Mutational analysis of a minibinder against a STAS/SEC14 domain-containing protein

The target is a STAS/SEC14 domain-containing protein from a Deltaproteobacteria bacterium.

Target sequence: MPVSFIEHQGQRILLLDFARIRDPQIVLREIEEARKFIAQQPRRKELLTLADVSKLRFNDDVLKAFRELTKHDEPYEKAAAVFGLTTLGAVAFRANNFMTGGRLKGFEKKDDALKWLLEQAAAKS

Starting binder sequence: QTLTELFDEVVYYVRRIKNESDKKEVLRRIKVFSKLMMDEEKQSEESARDTLKSILKKAKEFN

Co-folded model of the target and the binder:
Amino acid sequence: MPVSFIEHQGQRILLLDFARIRDPQIVLREIEEARKFIAQQPRRKELLTLADVSKLRFNDDVLKAFRELTKHDEPYEKAAAVFGLTTLGAVAFRANNFMTGGRLKGFEKKDDALKWLLEQAAAKS
Amino acid sequence: QTLTELFDEVVYYVRRIKNESDKKEVLRRIKVFSKLMMDEEKQSEESARDTLKSILKKAKEFN
Repeated sequence: MPVSFIEHQGQRILLLDFARIRDPQIVLREIEEARKFIAQQPRRKELLTLADVSKLRFNDDVLKAFRELTKHDEPYEKAAAVFGLTTLGAVAFRANNFMTGGRLKGFEKKDDALKWLLEQAAAKS
Repeated sequence: QTLTELFDEVVYYVRRIKNESDKKEVLRRIKVFSKLMMDEEKQSEESARDTLKSILKKAKEFN
């Protein structure tokens, strides 16, 4: 299942598992399933989401779909992290977020993403 | 040092630049970098590192 809740150090985290998907059509379908799942959640900016994009094959359609998903999820999420980015992808993501002030943060490593999400969970809303 | 660590160091120094004109110049360079990295298929790790090091050098000079 591409979407599931996990527990990490007492925090519920919504895992979006896109890892190792090579076929863009499969990725687009999984993104739509994630959107549908999140649409059923409380619209209270409470979700802590973690997306695994390790070894994911991107194209322009997939990138557009991820941007649309990110926009859709905004009223549901307190914080969102993405991990499994390449070195270039991680720095591109960070530079874009610095210039735009986005709520989403990109990481190479899962542990760094989880640590950041726990920090966001502890932050006053 | 990873590229994300290098970028975080750039952010550390640019936020501490006191002269507003100097700060805006470094921010402009970061904006250009950000736009170039949007097409990451055309960038190399070495090129990105060299650019970030150049921006970092400038940010340090202005502190």

All structures and effects described here are computed predictions, and none has been confirmed by experiment.

1. Predicted affinity falls with F7Y/L52V relative to the starting design, which is the current lead. In the lead, F7 on the binder's first helix rests against target R94, A95 and F98, while L52 on the third helix only grazes target V91. The mutant cannot be placed reliably on the target, so it is unclear whether the added hydroxyl or the shorter side chain is responsible.

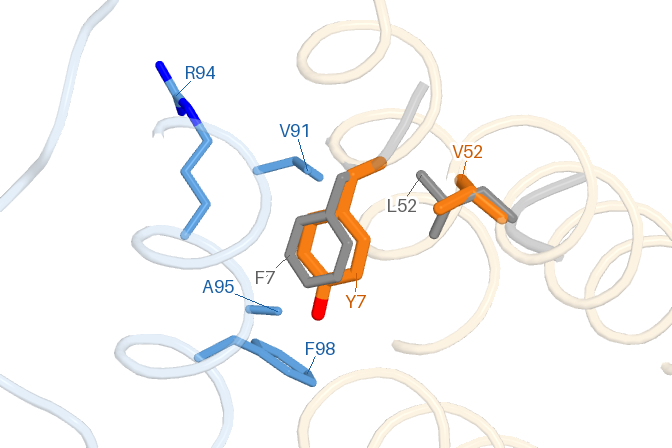
F7Y/L52V laid onto the lead's pose near target V91, R94, A95 and F98, with old side chains in gray, new ones in orange and target residues in blue. Dashes in these pictures mark polar contacts in a single prediction; the text follows the consensus of the predictions, so the two can differ.

2. T2V/S44G leaves computed binding essentially unchanged. Both are loop positions in the binder: residue 2 has no lasting contact as threonine or valine, and residue 44 only brushes target L88 as serine or glycine. Neither appears to contribute much, and the lead stays.

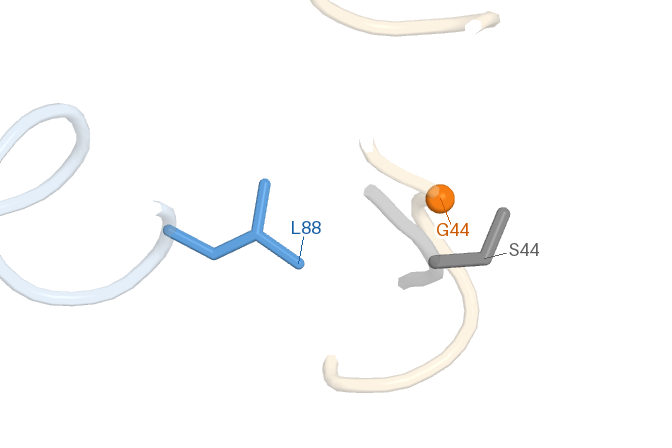
S44G beside target L88.

3. The T2E/F7Y mutant is a poorer predicted binder. Residue 2 still makes no steady contact. Y7 keeps target R94 and A95 but exchanges F98 for V91, and binder T4 loses target A90 and V91. Tyrosine is the likelier cause, perhaps because its hydroxyl suits this largely nonpolar surface less well than a bare ring.

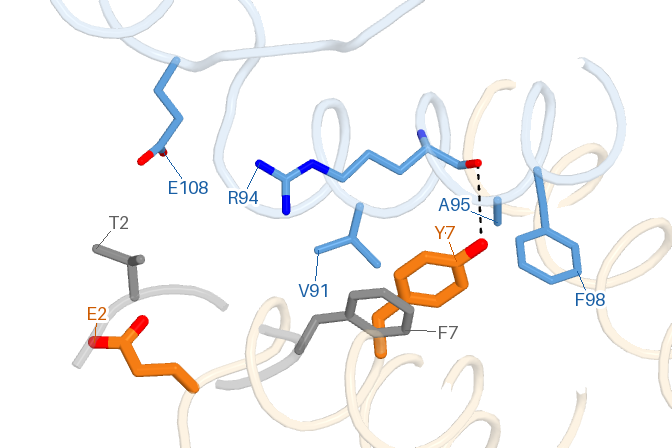
T2E/F7Y with target V91, R94, A95, F98 and E108.

4. With D8Y/L27K, computed binding goes down sharply. In the lead, binder D8 forms a salt bridge with target R94, and L27 on the second helix lies against target F98. The mutant has no dependable pose. Removing a charge pair and placing a charge beside an aromatic ring could both be costly.

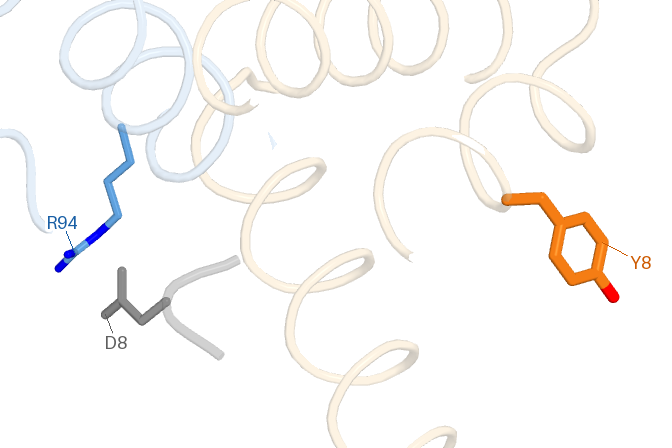
The D8Y side chain laid onto the lead's pose near target R94.

5. E40S/E45F has a neutral predicted effect and is not retained. The binder's loop residue E40 only skims target T86, L88 and G89, and serine makes no steady contact. On the third helix, E45 packs against target T87 and L88, which phenylalanine merely grazes. Neither glutamate seems essential in this background.

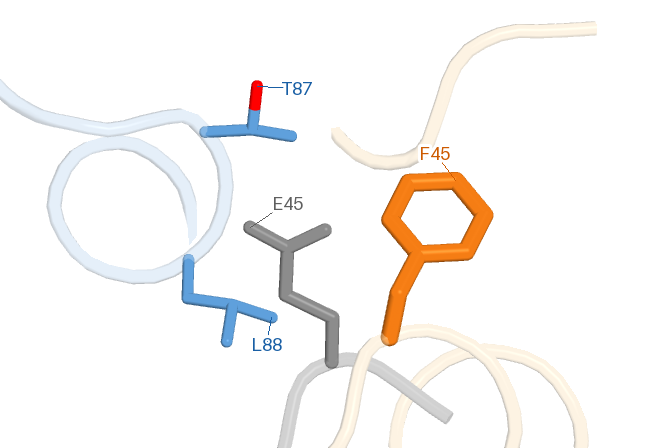
E45F beside target T87 and L88.

6. F7Y/E45Q is computed to be unfavorable. Y7 again trades target F98 for V91, while Q45 keeps target L88 but loses T87. Binder L3 also loses target T87 and V91. Tyrosine at position 7 now accompanies a decline with three different partner mutations, which implicates it without isolating it.

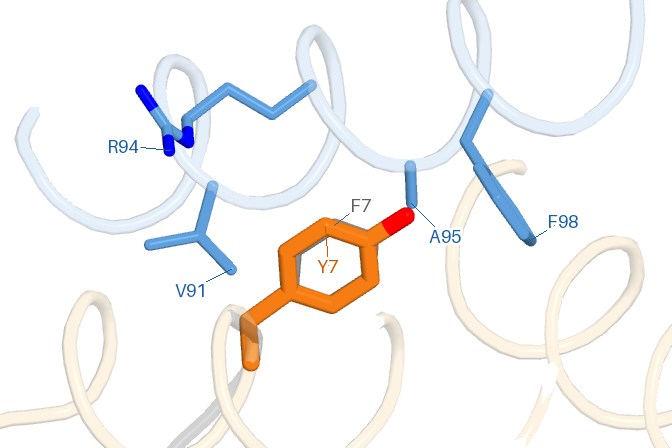
F7Y near target V91, R94, A95 and F98, with the lead laid onto the mutant's pose.

7. Predicted affinity falls steeply for I30Y/F33I. On the lead's second helix, I30 contacts target F98 and M99, and F33 covers target V91 and A95. No reliable binding mode emerges for the mutant. Enlarging one side chain while shrinking the other may spoil the fit of this helix against the target.

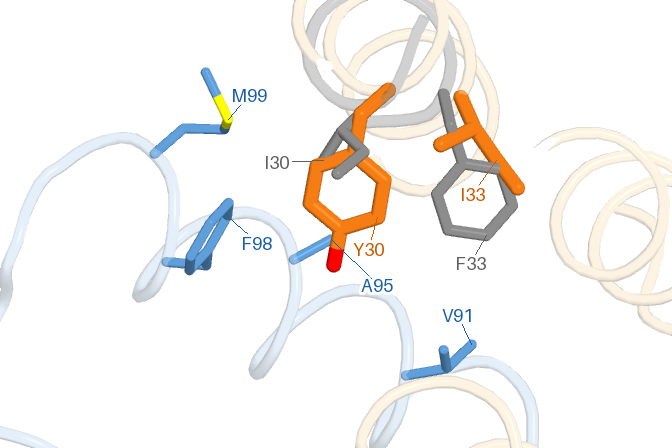
I30Y/F33I laid onto the lead's pose near target V91, A95, F98 and M99.

8. The predicted effect of L3T/F7V is negative. At the start of the binder's first helix, T3 keeps target V91 but loses T87, and V7 keeps target R94 and A95 but no longer reaches F98. Smaller side chains presumably cover less nonpolar surface, and a new hydrogen bond from binder S34 to the backbone of target A92 does not compensate.

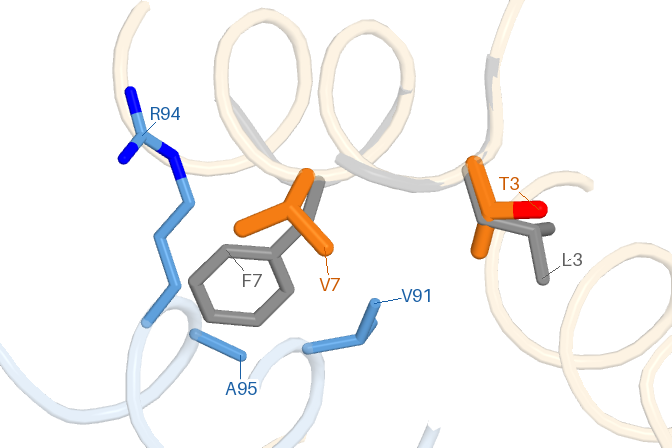
L3T/F7V near target V91, R94 and A95, with the lead laid onto the mutant's pose.

9. L3F/F33Y lowers computed binding. F3 adds target L88 to the T87 and V91 contacts of leucine, but Y33 loses target A95 and retains only V91. Binder T4 also parts from target A90 and V91. The larger side chains may shift the helices, although the cost cannot be assigned to either alone.

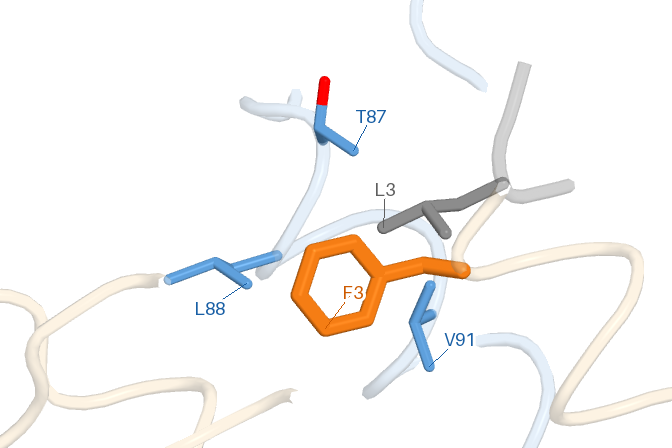
L3F with target T87, L88 and V91.

10. F7Q/E45D is a much poorer predicted binder. It removes the ring that meets target R94, A95 and F98 and shortens the side chain that meets target T87 and L88, and its pose is uncertain. Since position 45 tolerated a larger change in mutant 5, the polar glutamine at position 7 is the more plausible cause.

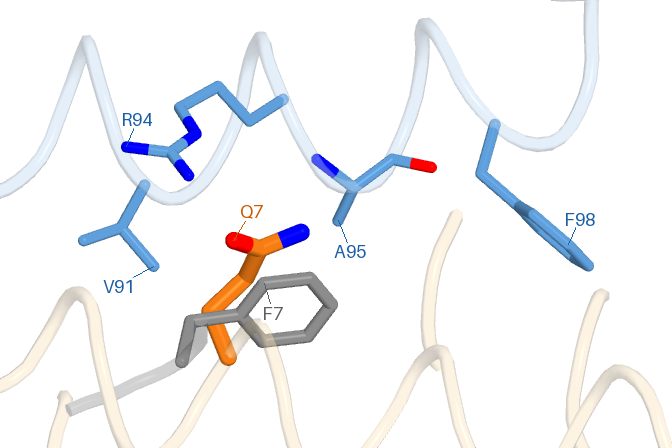
F7Q near target V91, R94, A95 and F98.

11. For D8Y/R15Q, predicted affinity falls. Y8 packs against target R94 and hydrogen bonds to it, replacing the salt bridge. Further along the first helix, Q15 settles against target F98, which R15 only grazed. Both mutants carrying D8Y fare worse, suggesting that a neutral side chain is an inadequate substitute for the carboxylate.

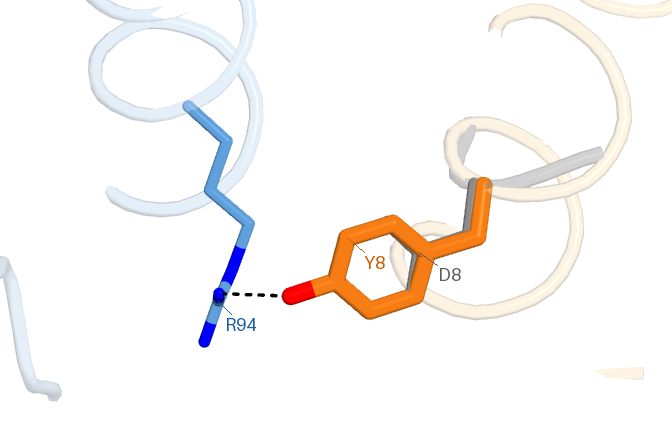
D8Y beside target R94, with the lead laid onto the mutant's pose.

12. T2N/F7D is computed to be strongly unfavorable, and no trustworthy pose is obtained. Binder residue 2 has no steady contact in the lead, so suspicion falls on D7. Aspartate gives up the ring that packed against target R94, A95 and F98, and would be expensive to bury there even with an arginine nearby.

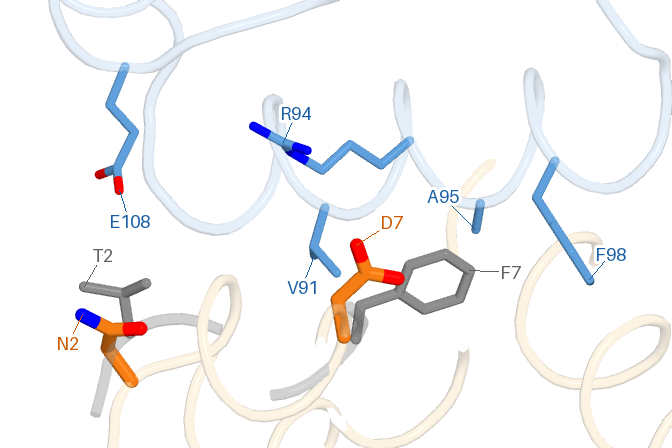
T2N/F7D laid onto the lead's pose near target V91, R94, A95, F98 and E108.

13. Computed binding goes down with L3G/E45R. Binder L3 packed against target T87 and V91, whereas glycine only skirts V91, and R45 has a looser hold on target T87 and L88 than glutamate had. Similar loosening was harmless in mutant 5, so the missing leucine or the charge reversal is a likelier explanation.

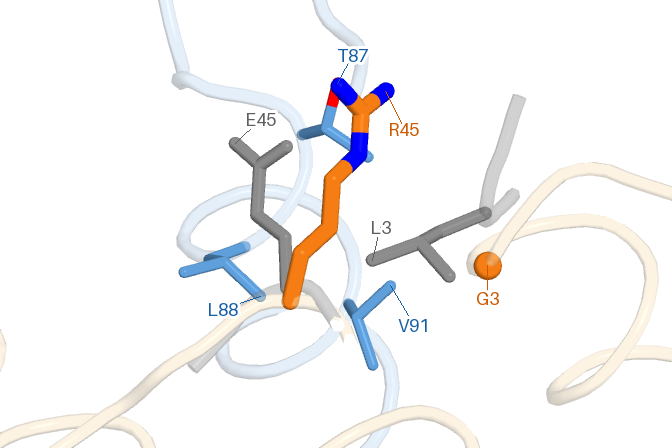
L3G/E45R with target T87, L88 and V91.

14. T4M/S44T makes no appreciable difference to predicted affinity. On the binder's first helix, M4 meets target A90, V91 and R94 just as threonine did, and T44 still only brushes target L88. Extra nonpolar bulk at position 4 seems to add little, and the starting design remains the current lead.

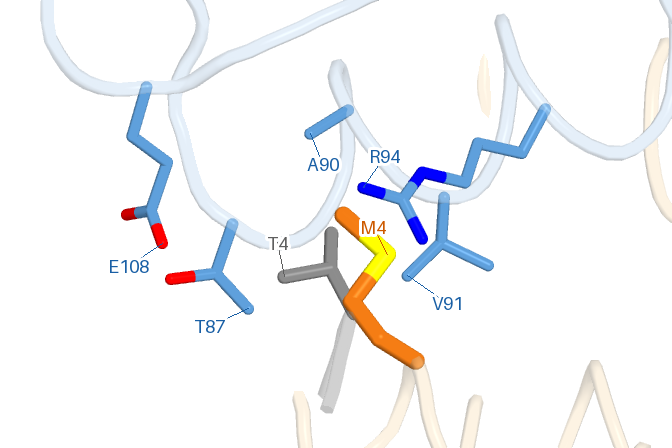
T4M with target T87, A90, V91, R94 and E108.

15. Predicted affinity rises with T4N/M38F, which becomes the current lead. N4 exchanges threonine's packing against target A90, V91 and R94 for hydrogen bonding to R94, including through the backbone. On the second helix, F38 reaches target L63, whereas methionine had no steady contact. Either the polar pairing or the added nonpolar contact could outweigh the accompanying loss of binder M37 and E45 from target L88.

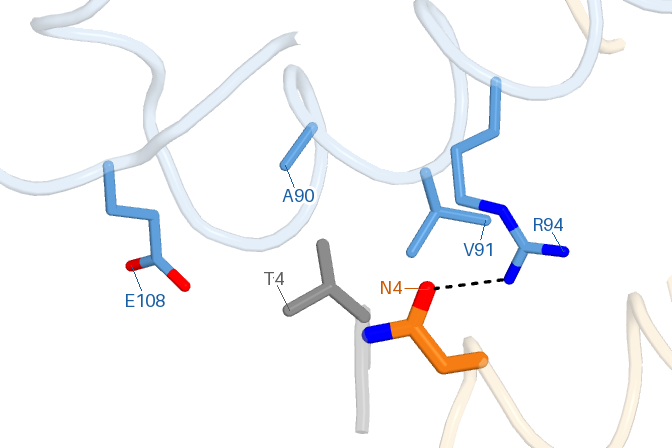
T4N with target A90, V91, R94 and E108.

16. Against this new lead, L3I/F38L has a negative predicted effect. Binder residue 3 still contacts target V91 and residue 38 still contacts target L63, so the contacts do not explain the decline. Leucine may fill the space less fully than a ring, or the branching of isoleucine may suit the first helix less well. L3 and F38 are kept.

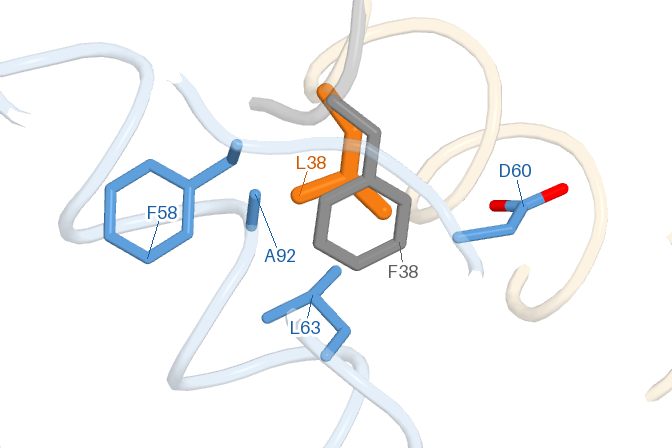
F38L with target F58, D60, L63 and A92.

17. Adding V11W/S34I to the current lead gives a better predicted binder, and both mutations are retained. On the first helix, W11 spans target F98 and M99, where valine reached only F98. On the second, I34 presents a larger, nonpolar surface to the same target A95 and N96 that serine met. Binder K35 gains a salt bridge with target D60, and binder M37 regains target L88, while N4 keeps only its backbone hydrogen bond to target R94 and now packs against it. Fuller hydrophobic burial is a reasonable explanation, but the credit cannot be divided.

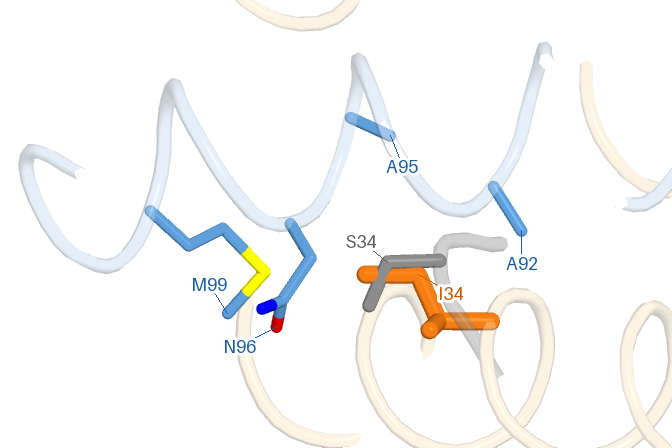
S34I with target A92, A95, N96 and M99.

The best design overall is mutant 17, which carries T4N/V11W/S34I/M38F. Its predicted binding is far better than that of the starting design, and its interface is modelled with confidence.

Final binder sequence: QTLNELFDEVWYYVRRIKNESDKKEVLRRIKVFIKLMFDEEKQSEESARDTLKSILKKAKEFN

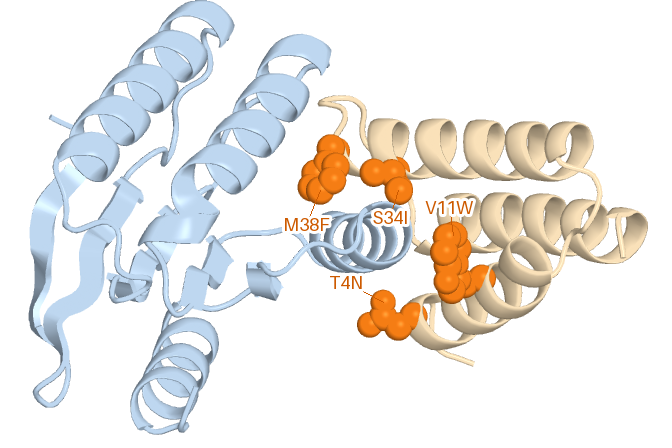
The whole final complex, with the target in pale blue, the binder in pale orange and the side chains that differ from the start as orange spheres.

For this target, the predictions favor close nonpolar coverage of the helical surface from L88 to M99. Binder F7 covers target A95 and F98, and phenylalanine is preferred, since every mutant with tyrosine, valine, glutamine or aspartate there fares worse. Binder W11, L27, I30 and K31 gather around target M99, with W11 also reaching F98. Aliphatic or sulfur-containing side chains continue the surface, with binder L3 on target V91, I34 on A95 and N96, and M37 on L88 and A92. An aromatic residue suits binder position 38, where the final model sets phenylalanine among target F58, L63, G89, A92 and F93.

Around this surface, the predictions favor complementary polar groups: an acid at binder position 8 and asparagine at position 4 for target R94, and lysine at position 35 for target D60. Binder E40 also pairs with target R22 in the final model, although it was dispensable earlier. Binder positions 2 and 44 appear permissive. The changes to avoid, all inferred from paired mutations, are polar or charged side chains at positions 7 and 27, tyrosine at 30 or 33, replacement of L3, and loss of the acid at 8 or the ring at 38.